# Designing a minibinder against a DsrE family protein

The target is a DsrE family protein from Pseudomonadota: MRKAYLTAAAAAIAFGALVGSGAFAQQSTPAKHKVVYHINYAGGDQGKLYEAAMTNVQNHISAVGADKVDIKVVMHGLGLDMLTDAKSNDSIRNKINSLKNQQVSFQVCGIALERRKIDYKNLYDVSEGDIVPSGVAEIAKLQHQGYAYIKP

The starting binder has 63 residues: SNSSSSSESSEEQQEYLQPMRMMLEMSKEELEEYRQNGSGSPEEIEDLEDSIDYLEKYLAEHA

Here is the predicted structure of the unmutated complex.
Amino acid sequence: MRKAYLTAAAAAIAFGALVGSGAFAQQSTPAKHKVVYHINYAGGDQGKLYEAAMTNVQNHISAVGADKVDIKVVMHGLGLDMLTDAKSNDSIRNKINSLKNQQVSFQVCGIALERRKIDYKNLYDVSEGDIVPSGVAEIAKLQHQGYAYIKP
Amino acid sequence: SNSSSSSESSEEQQEYLQPMRMMLEMSKEELEEYRQNGSGSPEEIEDLEDSIDYLEKYLAEHA
């Protein structure tokens, strides 16, 4: 009588049938933890926020296992400063190198490069293939591909 | 509106666009928060505005 929960029951039945069919290819092999890290902020005093973010990524790898993660780091806005700071900040640089050696991908927003008039060759260890048209659109594409979203 | 012309988009295309809509909403909420708090730098605000502009154009072309 109260709450008329009938709508929830009908929705569950429909979802069960369709999800069973459509989910087989997606959910049958959860061997990799797919995660995208969103960095669009300033690094703070001496880059401490960037160091903390990279430590967060490393802790995730250490908790799950390097062979069981697929991690992307997407930078736009002020977040590009992490790659500027890496040129002179050994702690940030060494963390990025270590993460790249563990196959973490670092992607740079093309719109942010243009807005800030940054030549990607002046960023630490960025090649043309690391540039995406839009950081937020890339994050959205990755989420569609099953990447969980974290803003460290 | 509820016209049949909106059915031209496939369910698969709409599922693809949902994360784009979510990122657009997140960007708008972050921008509103900066405006309410007065905390965002001009550069942070410009980045959010560029992100919103890109996503709105993308959705207009593909939705």
């Amino acid at each position: 009588m109260r709450k008329a929960y009938l709508t929830a029951a009908a929705a569950a039945i429909a979802f069960g049938a369709l999800v069973g069919s459509g989910a087989f290819a997606q959910q049958s092999t959860p061997a990799k933890h797919k995660v995208v890290y969103h960095i669009n902020y300033a690094g703070g005093d001496q880059g401490k926020l960037y160091e903390a973010a990279m430590t967060n990524v490393q802790n995730h790898i250490s908790a799950v296992g390097a062979d069981k993660v697929d991690i992307k780091v997407v930078m736009h806005g002020l977040g590009l400063d992490m790659l500027t700071d890496a040129k002179s900040n050994d702690s940030i640089r060494n963390k990025i190198n270590s993460l790249k050696n563990q196959q973490v991908s670092f992607q740079v927003c093309g719109i942010a490069l243009e807005r800030r008039k940054i030549d990607y060759k002046n960023l630490y260890d960025v090649s043309e293939g690391d540039i995406v048209p839009s950081g937020v659109a890339e994050i959205a594409k990755l989420q569609h591909q099953g990447y969980a979203y974290i803003k460290p | 509106s509820n016209s049949s012309s909106s059915s031209e988009s496939s369910e698969e295309q709409q599922e693809y666009l949902q994360p784009m809509r979510m990122m657009l909403e997140m960007s708008k909420e972050e921008l509103e928060e900066y405006r309410q708090n007065g905390s965002g730098s001009p550069e942070e605000i410009e980045d959010l505005e560029d992100s919103i502009d890109y996503l709105e154009k993308y959705l207009a072309e593909h939705a």

The site centres on a target helix that presents nonpolar Val136, Ala137, Ile139 and Ala140, followed by Lys141, Gln143 and His144. Around it lie the target's Tyr149 and Lys151, a stretch from His76 to Leu78, and another helix carrying Ile111, Arg115 and Arg116. The binder covers this surface with two helices.

All structures and binding effects described here are computed by a predictive model, and none is measured in a laboratory. Each step makes one or two changes to the working design, meaning the best binder so far.

## The edges of the interface

Q: What does E43I, in the binder's second helix, do?

A: It is predicted to strengthen binding greatly. Glu43 rests against the target's Leu78, while Ile43 keeps that contact and also reaches the target's Arg116. A branched hydrocarbon probably suits the leucine, and the nonpolar stem of the arginine, better than a charged carboxylate does. E43I enters the working design.

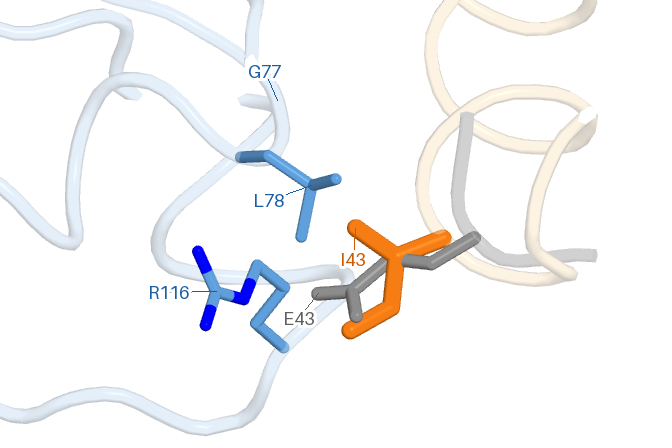
E43I, with the old side chain in gray, the new one in orange, and the target's Gly77, Leu78 and Arg116 in blue. Only one of the repeated predictions is pictured each time, with dashes for its possible hydrogen bonds; the description keeps to bonds found in a majority of the models.

Q: How do Y16L and E29D fare together in the first helix?

A: The pair is predicted to strengthen binding. Tyr16 touches the target's His144, whereas the smaller Leu16 lies against both His144 and Lys141. Binder position 29 has no lasting contact with the target as either acid. A better fit at position 16 is the likelier explanation, but this step cannot separate the changes. Both are carried forward.

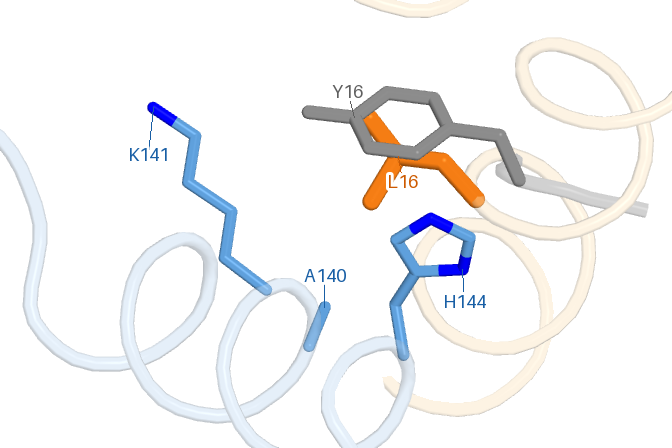
Y16L beside the target's Ala140, Lys141 and His144.

## The centre and its polar neighbours

Q: What happens with S51H, in the middle of the second helix?

A: This change is predicted to weaken binding sharply. Ser51 sits against the target's Val136. His51 adds contacts with the target's His76 and Ile111 and a hydrogen bond to Ser134. Elsewhere, however, the binder's Glu30 loses its salt bridge to target Lys151, its Asp47 stops packing against target His76, and its Leu55 leaves target Val136. The ring seems to gain its own contacts at the expense of the wider fit. Ser51 stays.

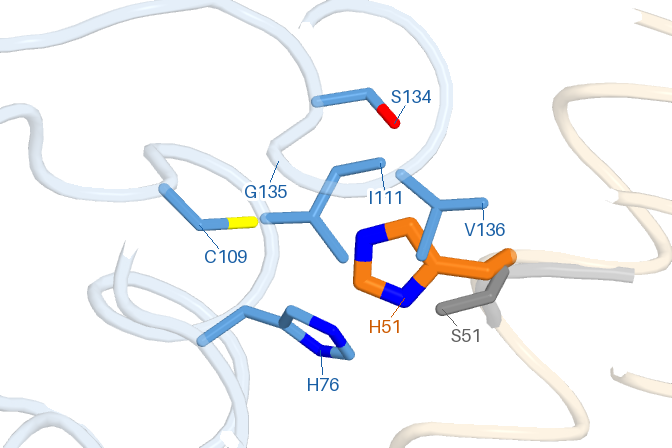
S51H among the target's His76, Cys109, Ile111, Ser134, Gly135 and Val136.

Q: What about M23Y and D47Q, one in each helix?

A: Together they are predicted to weaken binding greatly. In the working design, Met23 lies on the target's Val136, Ile139 and Ala140, and Asp47 hydrogen-bonds to the target's His76 and the backbone of Gly77. The variant cannot be placed reliably, so its contacts are unknown. A rigid tyrosine may not fit where methionine bends, or the longer, neutral glutamine may miss the hydrogen bonds. Neither change is kept.

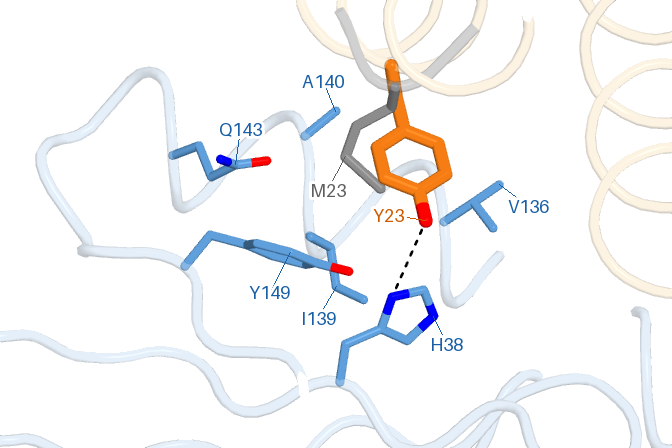
M23Y with the target's His38, Val136, Ile139, Ala140, Qln143 and Tyr149.

Q: How does L55F, further along the second helix, turn out?

A: It is predicted to weaken binding by a wide margin. Leu55 touches the target's Val136 and Ala137, but Phe55 holds only Val136. The binder also shifts, so that its Pro19 leaves target Ala140 and His144 and its Met20 leaves target Ala137. Leucine and phenylalanine are both nonpolar, which suggests that the trouble is the ring's size and shape. Leu55 remains.

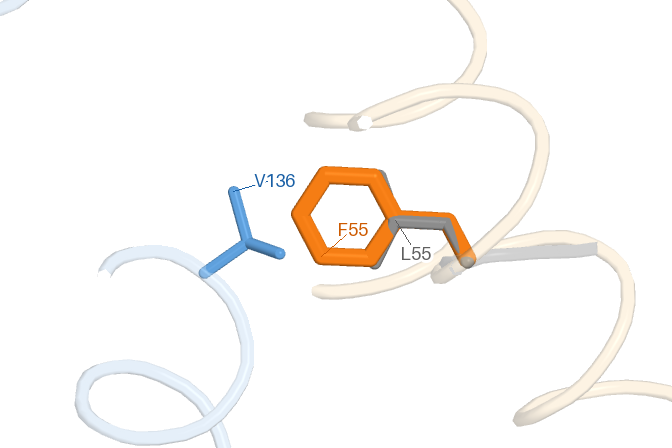
L55F and the target's Val136, with the old binder laid onto the new pose.

Q: What follows from combining E30D in the first helix with Y54E in the second?

A: The combination is predicted to weaken binding severely. Glu30 ordinarily pairs with the target's Lys151, and Tyr54 spreads across the target's Ile111, Pro133, Ser134 and Ala137. No dependable arrangement emerges for the variant. Aspartate may be too short to reach the lysine, and glutamate would bring a charge to a mostly nonpolar patch. Either or both could be responsible, and both are dropped.

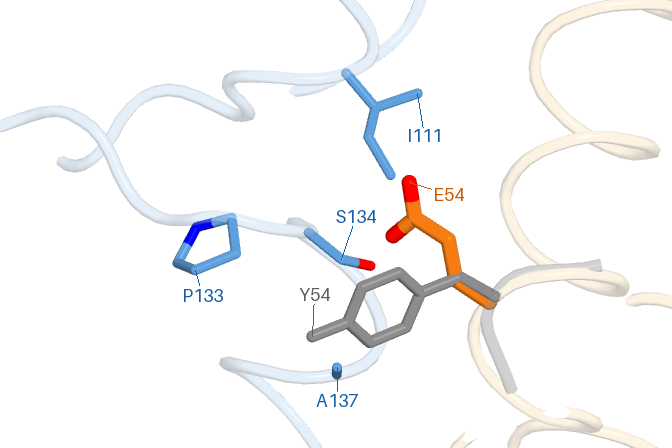
Y54E with the target's Ile111, Pro133, Ser134 and Ala137, the variant laid onto the earlier design's pose.

Q: What do the adjacent second-helix changes D50Q and S51L do?

A: They are predicted to weaken binding greatly. Asp50 touches the target's Ile111 and forms a salt bridge with Arg115, while the binder's Ser51 meets target Val136. With both replaced, the binder's position becomes uncertain. Glutamine lacks the charge for a salt bridge, and leucine may crowd the space that serine occupies, though their shares of the loss are unknown. The working design is unchanged.

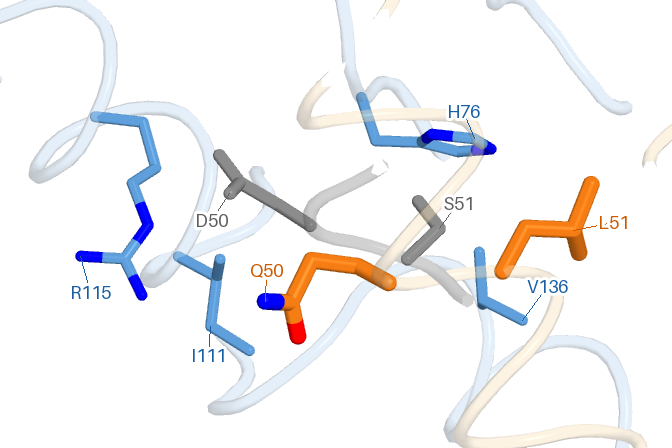
D50Q and S51L near the target's His76, Ile111, Arg115 and Val136.

## Along the two binder helices

Q: What is the effect of E46D, in the second helix?

A: Predicted binding stays about the same. Glu46 and Asp46 both lean against the target's Arg115, so shortening the acid by one carbon preserves the contact. Exact reach appears to matter little here, and Glu46 is retained.

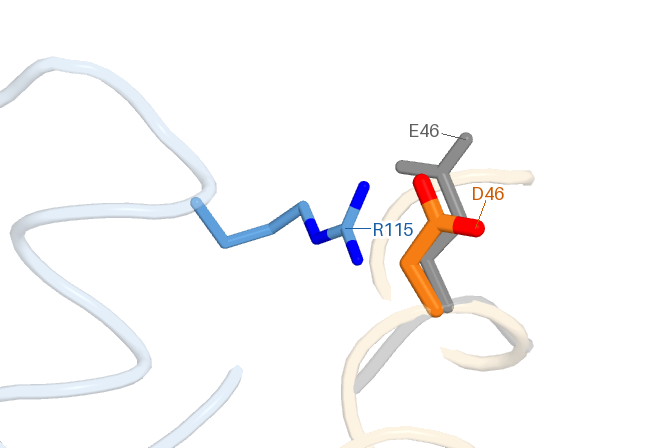
E46D and the target's Arg115, with the old binder laid onto the new pose.

Q: How does L16H, in the first helix, compare?

A: It is predicted to leave binding essentially unchanged. Leu16 touches the target's Lys141 and His144, while His16 touches only His144. Losing the lysine contact has no clear cost, which cautions against using that contact alone to explain the earlier gain from Y16L and E29D. Leu16 stays.

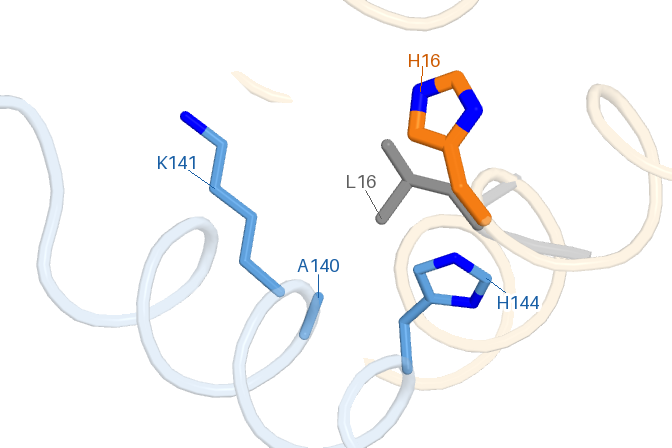
L16H beside the target's Ala140, Lys141 and His144.

Q: And L55H, in the second helix?

A: This change is predicted to weaken binding drastically. Leu55 covers the target's Val136 and Ala137, and the histidine variant finds no convincing placement. Those two target side chains offer no hydrogen-bond partner to a polar ring. Taken with L55F, the result suggests that this spot prefers a nonpolar side chain of leucine's shape to a flat ring. The change is discarded.

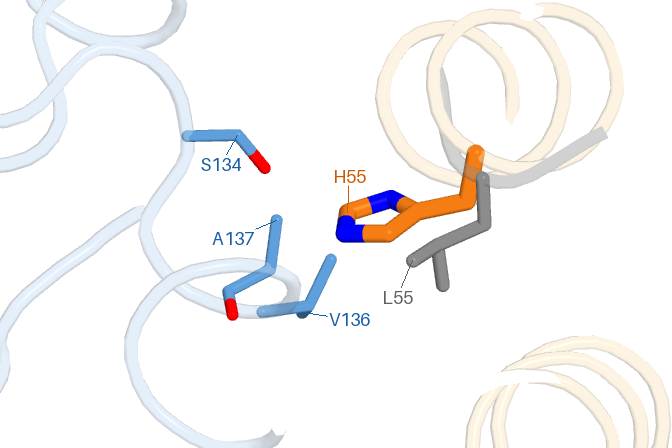
L55H with the target's Ser134, Val136 and Ala137, the variant laid onto the earlier design's pose.

Q: What happens when I43E restores the original residue in the second helix?

A: The reversal is predicted to weaken binding. Glu43 keeps the contact with target Leu78 but loses the one that Ile43 makes with target Arg116. The binder's Glu46 gains a salt bridge to target Arg115, which evidently does not make up the difference. Both directions of the swap thus favor isoleucine, and Ile43 is kept.

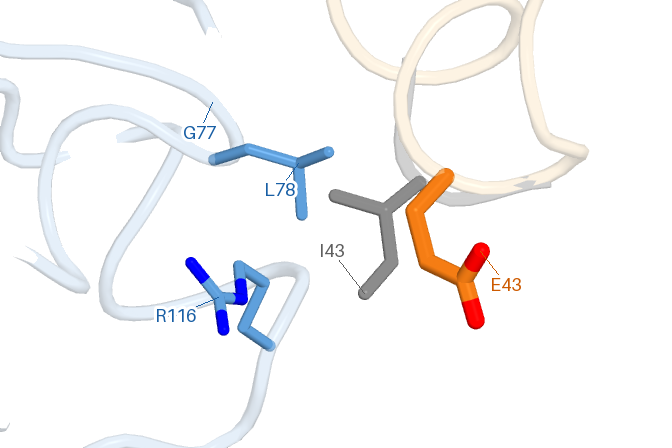
I43E near the target's Gly77, Leu78 and Arg116.

Q: What does P19W do in the first helix?

A: It is predicted to strengthen binding. Pro19 and Trp19 touch the same target residues, Ala140, Gln143 and His144, so new partners do not explain the gain. The broad indole may cover them more fully, and replacing proline restores a backbone NH that may steady the helix. P19W joins the working design.

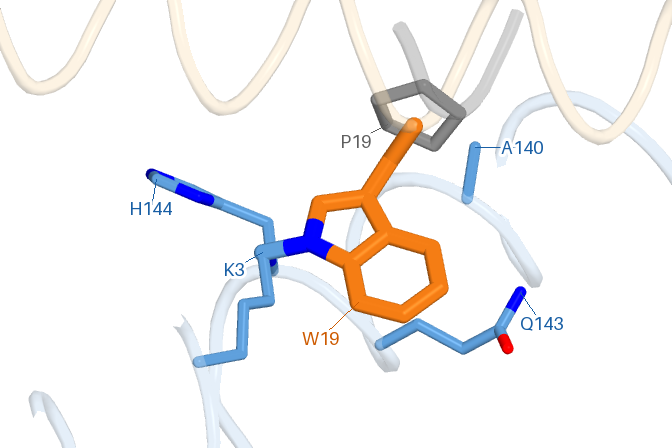
P19W with the target's Lys3, Ala140, Gln143 and His144.

## The binder's acidic residues and their neighbours

Q: How do E44D and E46L fare together in the second helix?

A: They are predicted to make little difference to binding. Asp44 touches the target's Leu78 as Glu44 does, and Leu46 takes over from Glu46 against the target's Arg115. The binder's Ile43 also picks up a contact with target Gly77, without apparent benefit. Neither change is adopted.

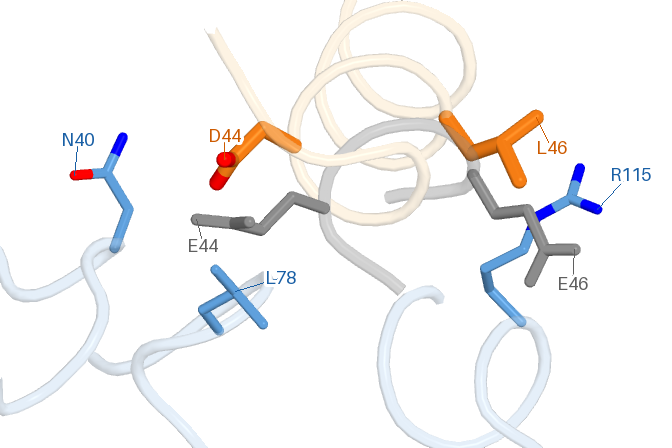
E44D and E46L near the target's Asn40, Leu78 and Arg115.

Q: What if E46L is paired with E12D, in the first helix?

A: Binding is expected to remain much the same. Glu12 hydrogen-bonds through its backbone to the target's His144, and Asp12 keeps that bond while also bonding through its side chain. Leu46, like Glu46, rests on target Arg115. The added hydrogen bond brings no net gain in this pairing, and the working design stands.

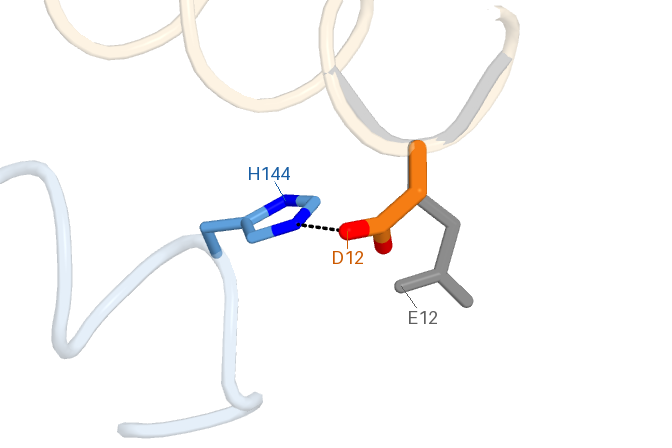
E12D and the target's His144, with the old binder laid onto the new pose.

Q: What comes of E44D together with S51H, both in the second helix?

A: This step is predicted to weaken binding. Asp44 preserves the contact with target Leu78, and the binder's Ile43 gains target Gly77. His51 again reaches beyond target Val136 to touch His76 and Ile111 and hydrogen-bond to Ser134. Added contacts do not explain a loss, but S51H is the likelier cause, given its earlier result alone. The milder loss here cannot be credited to E44D, since the working design now also carries Trp19. Both changes are dropped.

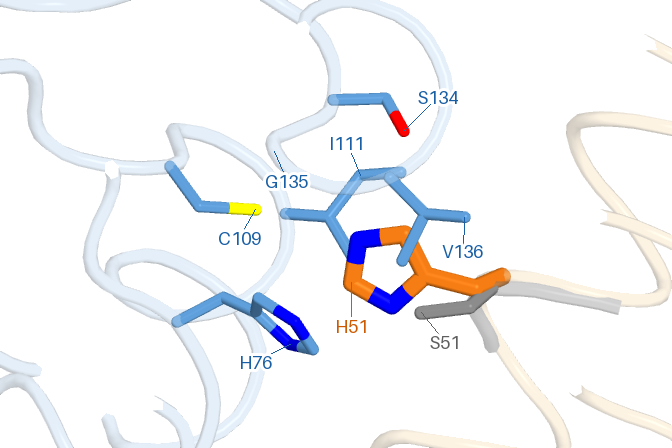
S51H surrounded by the target's His76, Cys109, Ile111, Ser134, Gly135 and Val136.

Q: What does E30Q, in the first helix, do?

A: It is predicted to weaken binding greatly. Glu30 forms a salt bridge with the target's Lys151, whereas Gln30 makes no persistent contact with the target. The two side chains are nearly the same size, so the result points to the negative charge as the feature that matters. Glu30 stays.

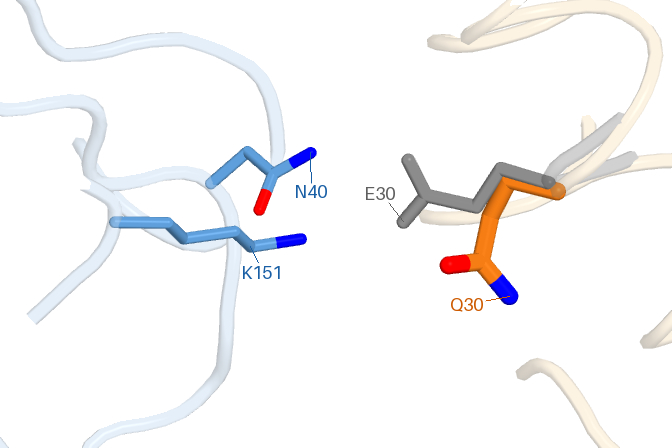
E30Q near the target's Asn40 and Lys151.

Q: How does E12D behave alone?

A: Predicted binding hardly moves. Asp12 again retains the backbone hydrogen bond to the target's His144 and adds another to the same residue. At the edge of an interface, such a bond may simply replace one made with water. Glu12 is retained.

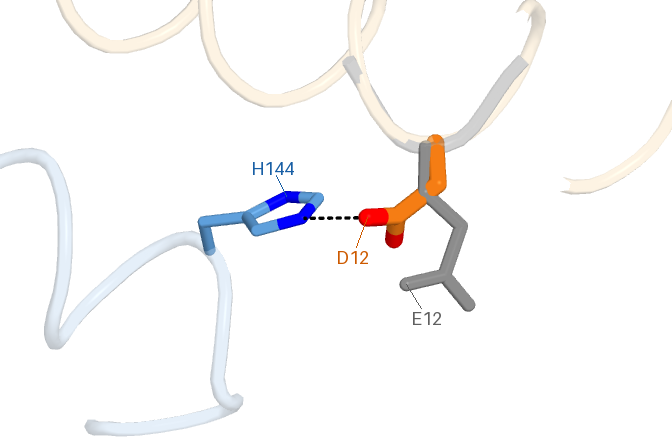
E12D beside the target's His144.

Q: And E46L alone?

A: It is predicted to leave binding about level. Leu46 lies against the target's Arg115 just as Glu46 does. Glutamate, aspartate and leucine all perform similarly here, so this binder position does not seem to need a charge, despite facing an arginine. Glu46 remains.

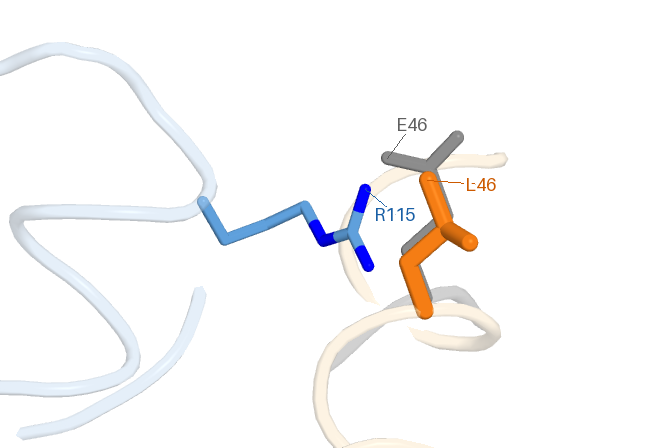
E46L beside the target's Arg115.

Q: What results from E44D with Y54H, in the second helix?

A: The pair is predicted to weaken binding severely. Glu44 ordinarily touches target Leu78, and Tyr54 covers target Ile111, Pro133, Ser134 and Ala137, but the variant has no trustworthy bound arrangement. E44D is tolerated alongside E46L, so suspicion falls on the smaller, more polar ring of His54, although that change is not tested alone. Neither is kept.

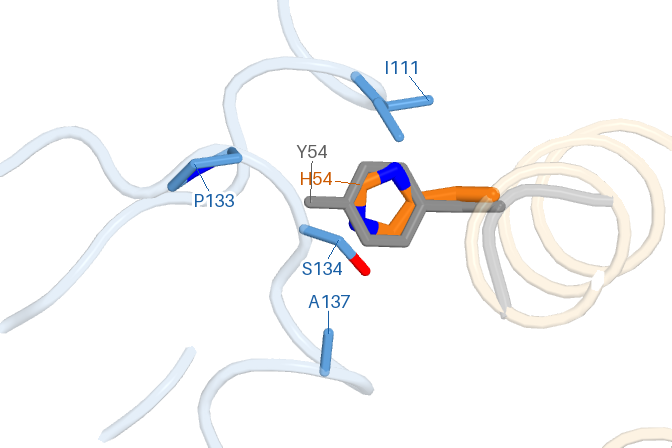
Y54H with the target's Ile111, Pro133, Ser134 and Ala137, the variant laid onto the earlier design's pose.

## The whole interface

The best design overall carries Y16L, P19W, E29D and E43I: SNSSSSSESSEEQQELLQWMRMMLEMSKDELEEYRQNGSGSPIEIEDLEDSIDYLEKYLAEHA

Together these changes are predicted to strengthen binding greatly over the starting binder, and the interface is modelled with confidence.

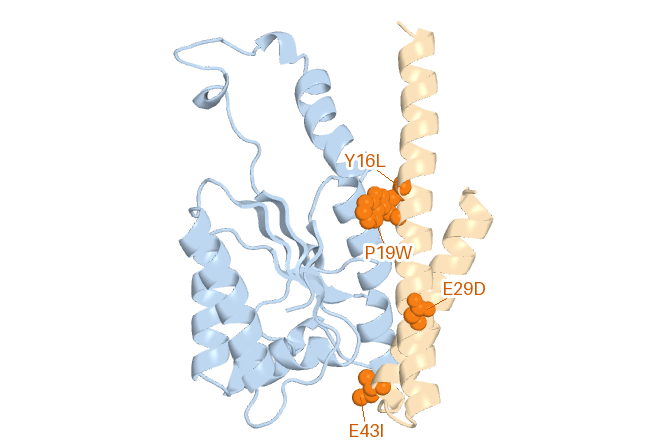
The final complex, with the target in pale blue, the binder in pale orange, and side chains that differ from the start as orange spheres.

The predictions favor a binder that covers the target's nonpolar helix face with Met20, Met23, Tyr54 and Leu55, and keeps a small serine at position 51. The evidence is direct for Leu55 and Ser51, comes from paired changes for Met23 and Tyr54, and rests on contacts alone for Met20. At the edges, they favor nonpolar Ile43 against target Leu78 and Arg116, and a broad Trp19 over target Ala140, Gln143 and His144.

Among polar contacts, the clearest preference is for the binder's negatively charged Glu30 opposite target Lys151. Paired changes also suggest keeping Asp47 at target His76 and Gly77, and Asp50 at target Arg115. Binder positions 12, 16 and 46 appear more forgiving, and position 44 seems to accept either acid. The predictions disfavor added bulk at binder position 51, phenylalanine or histidine at 55, an acid at 43, loss of charge at 30 and, with less certainty, smaller polar residues at 54.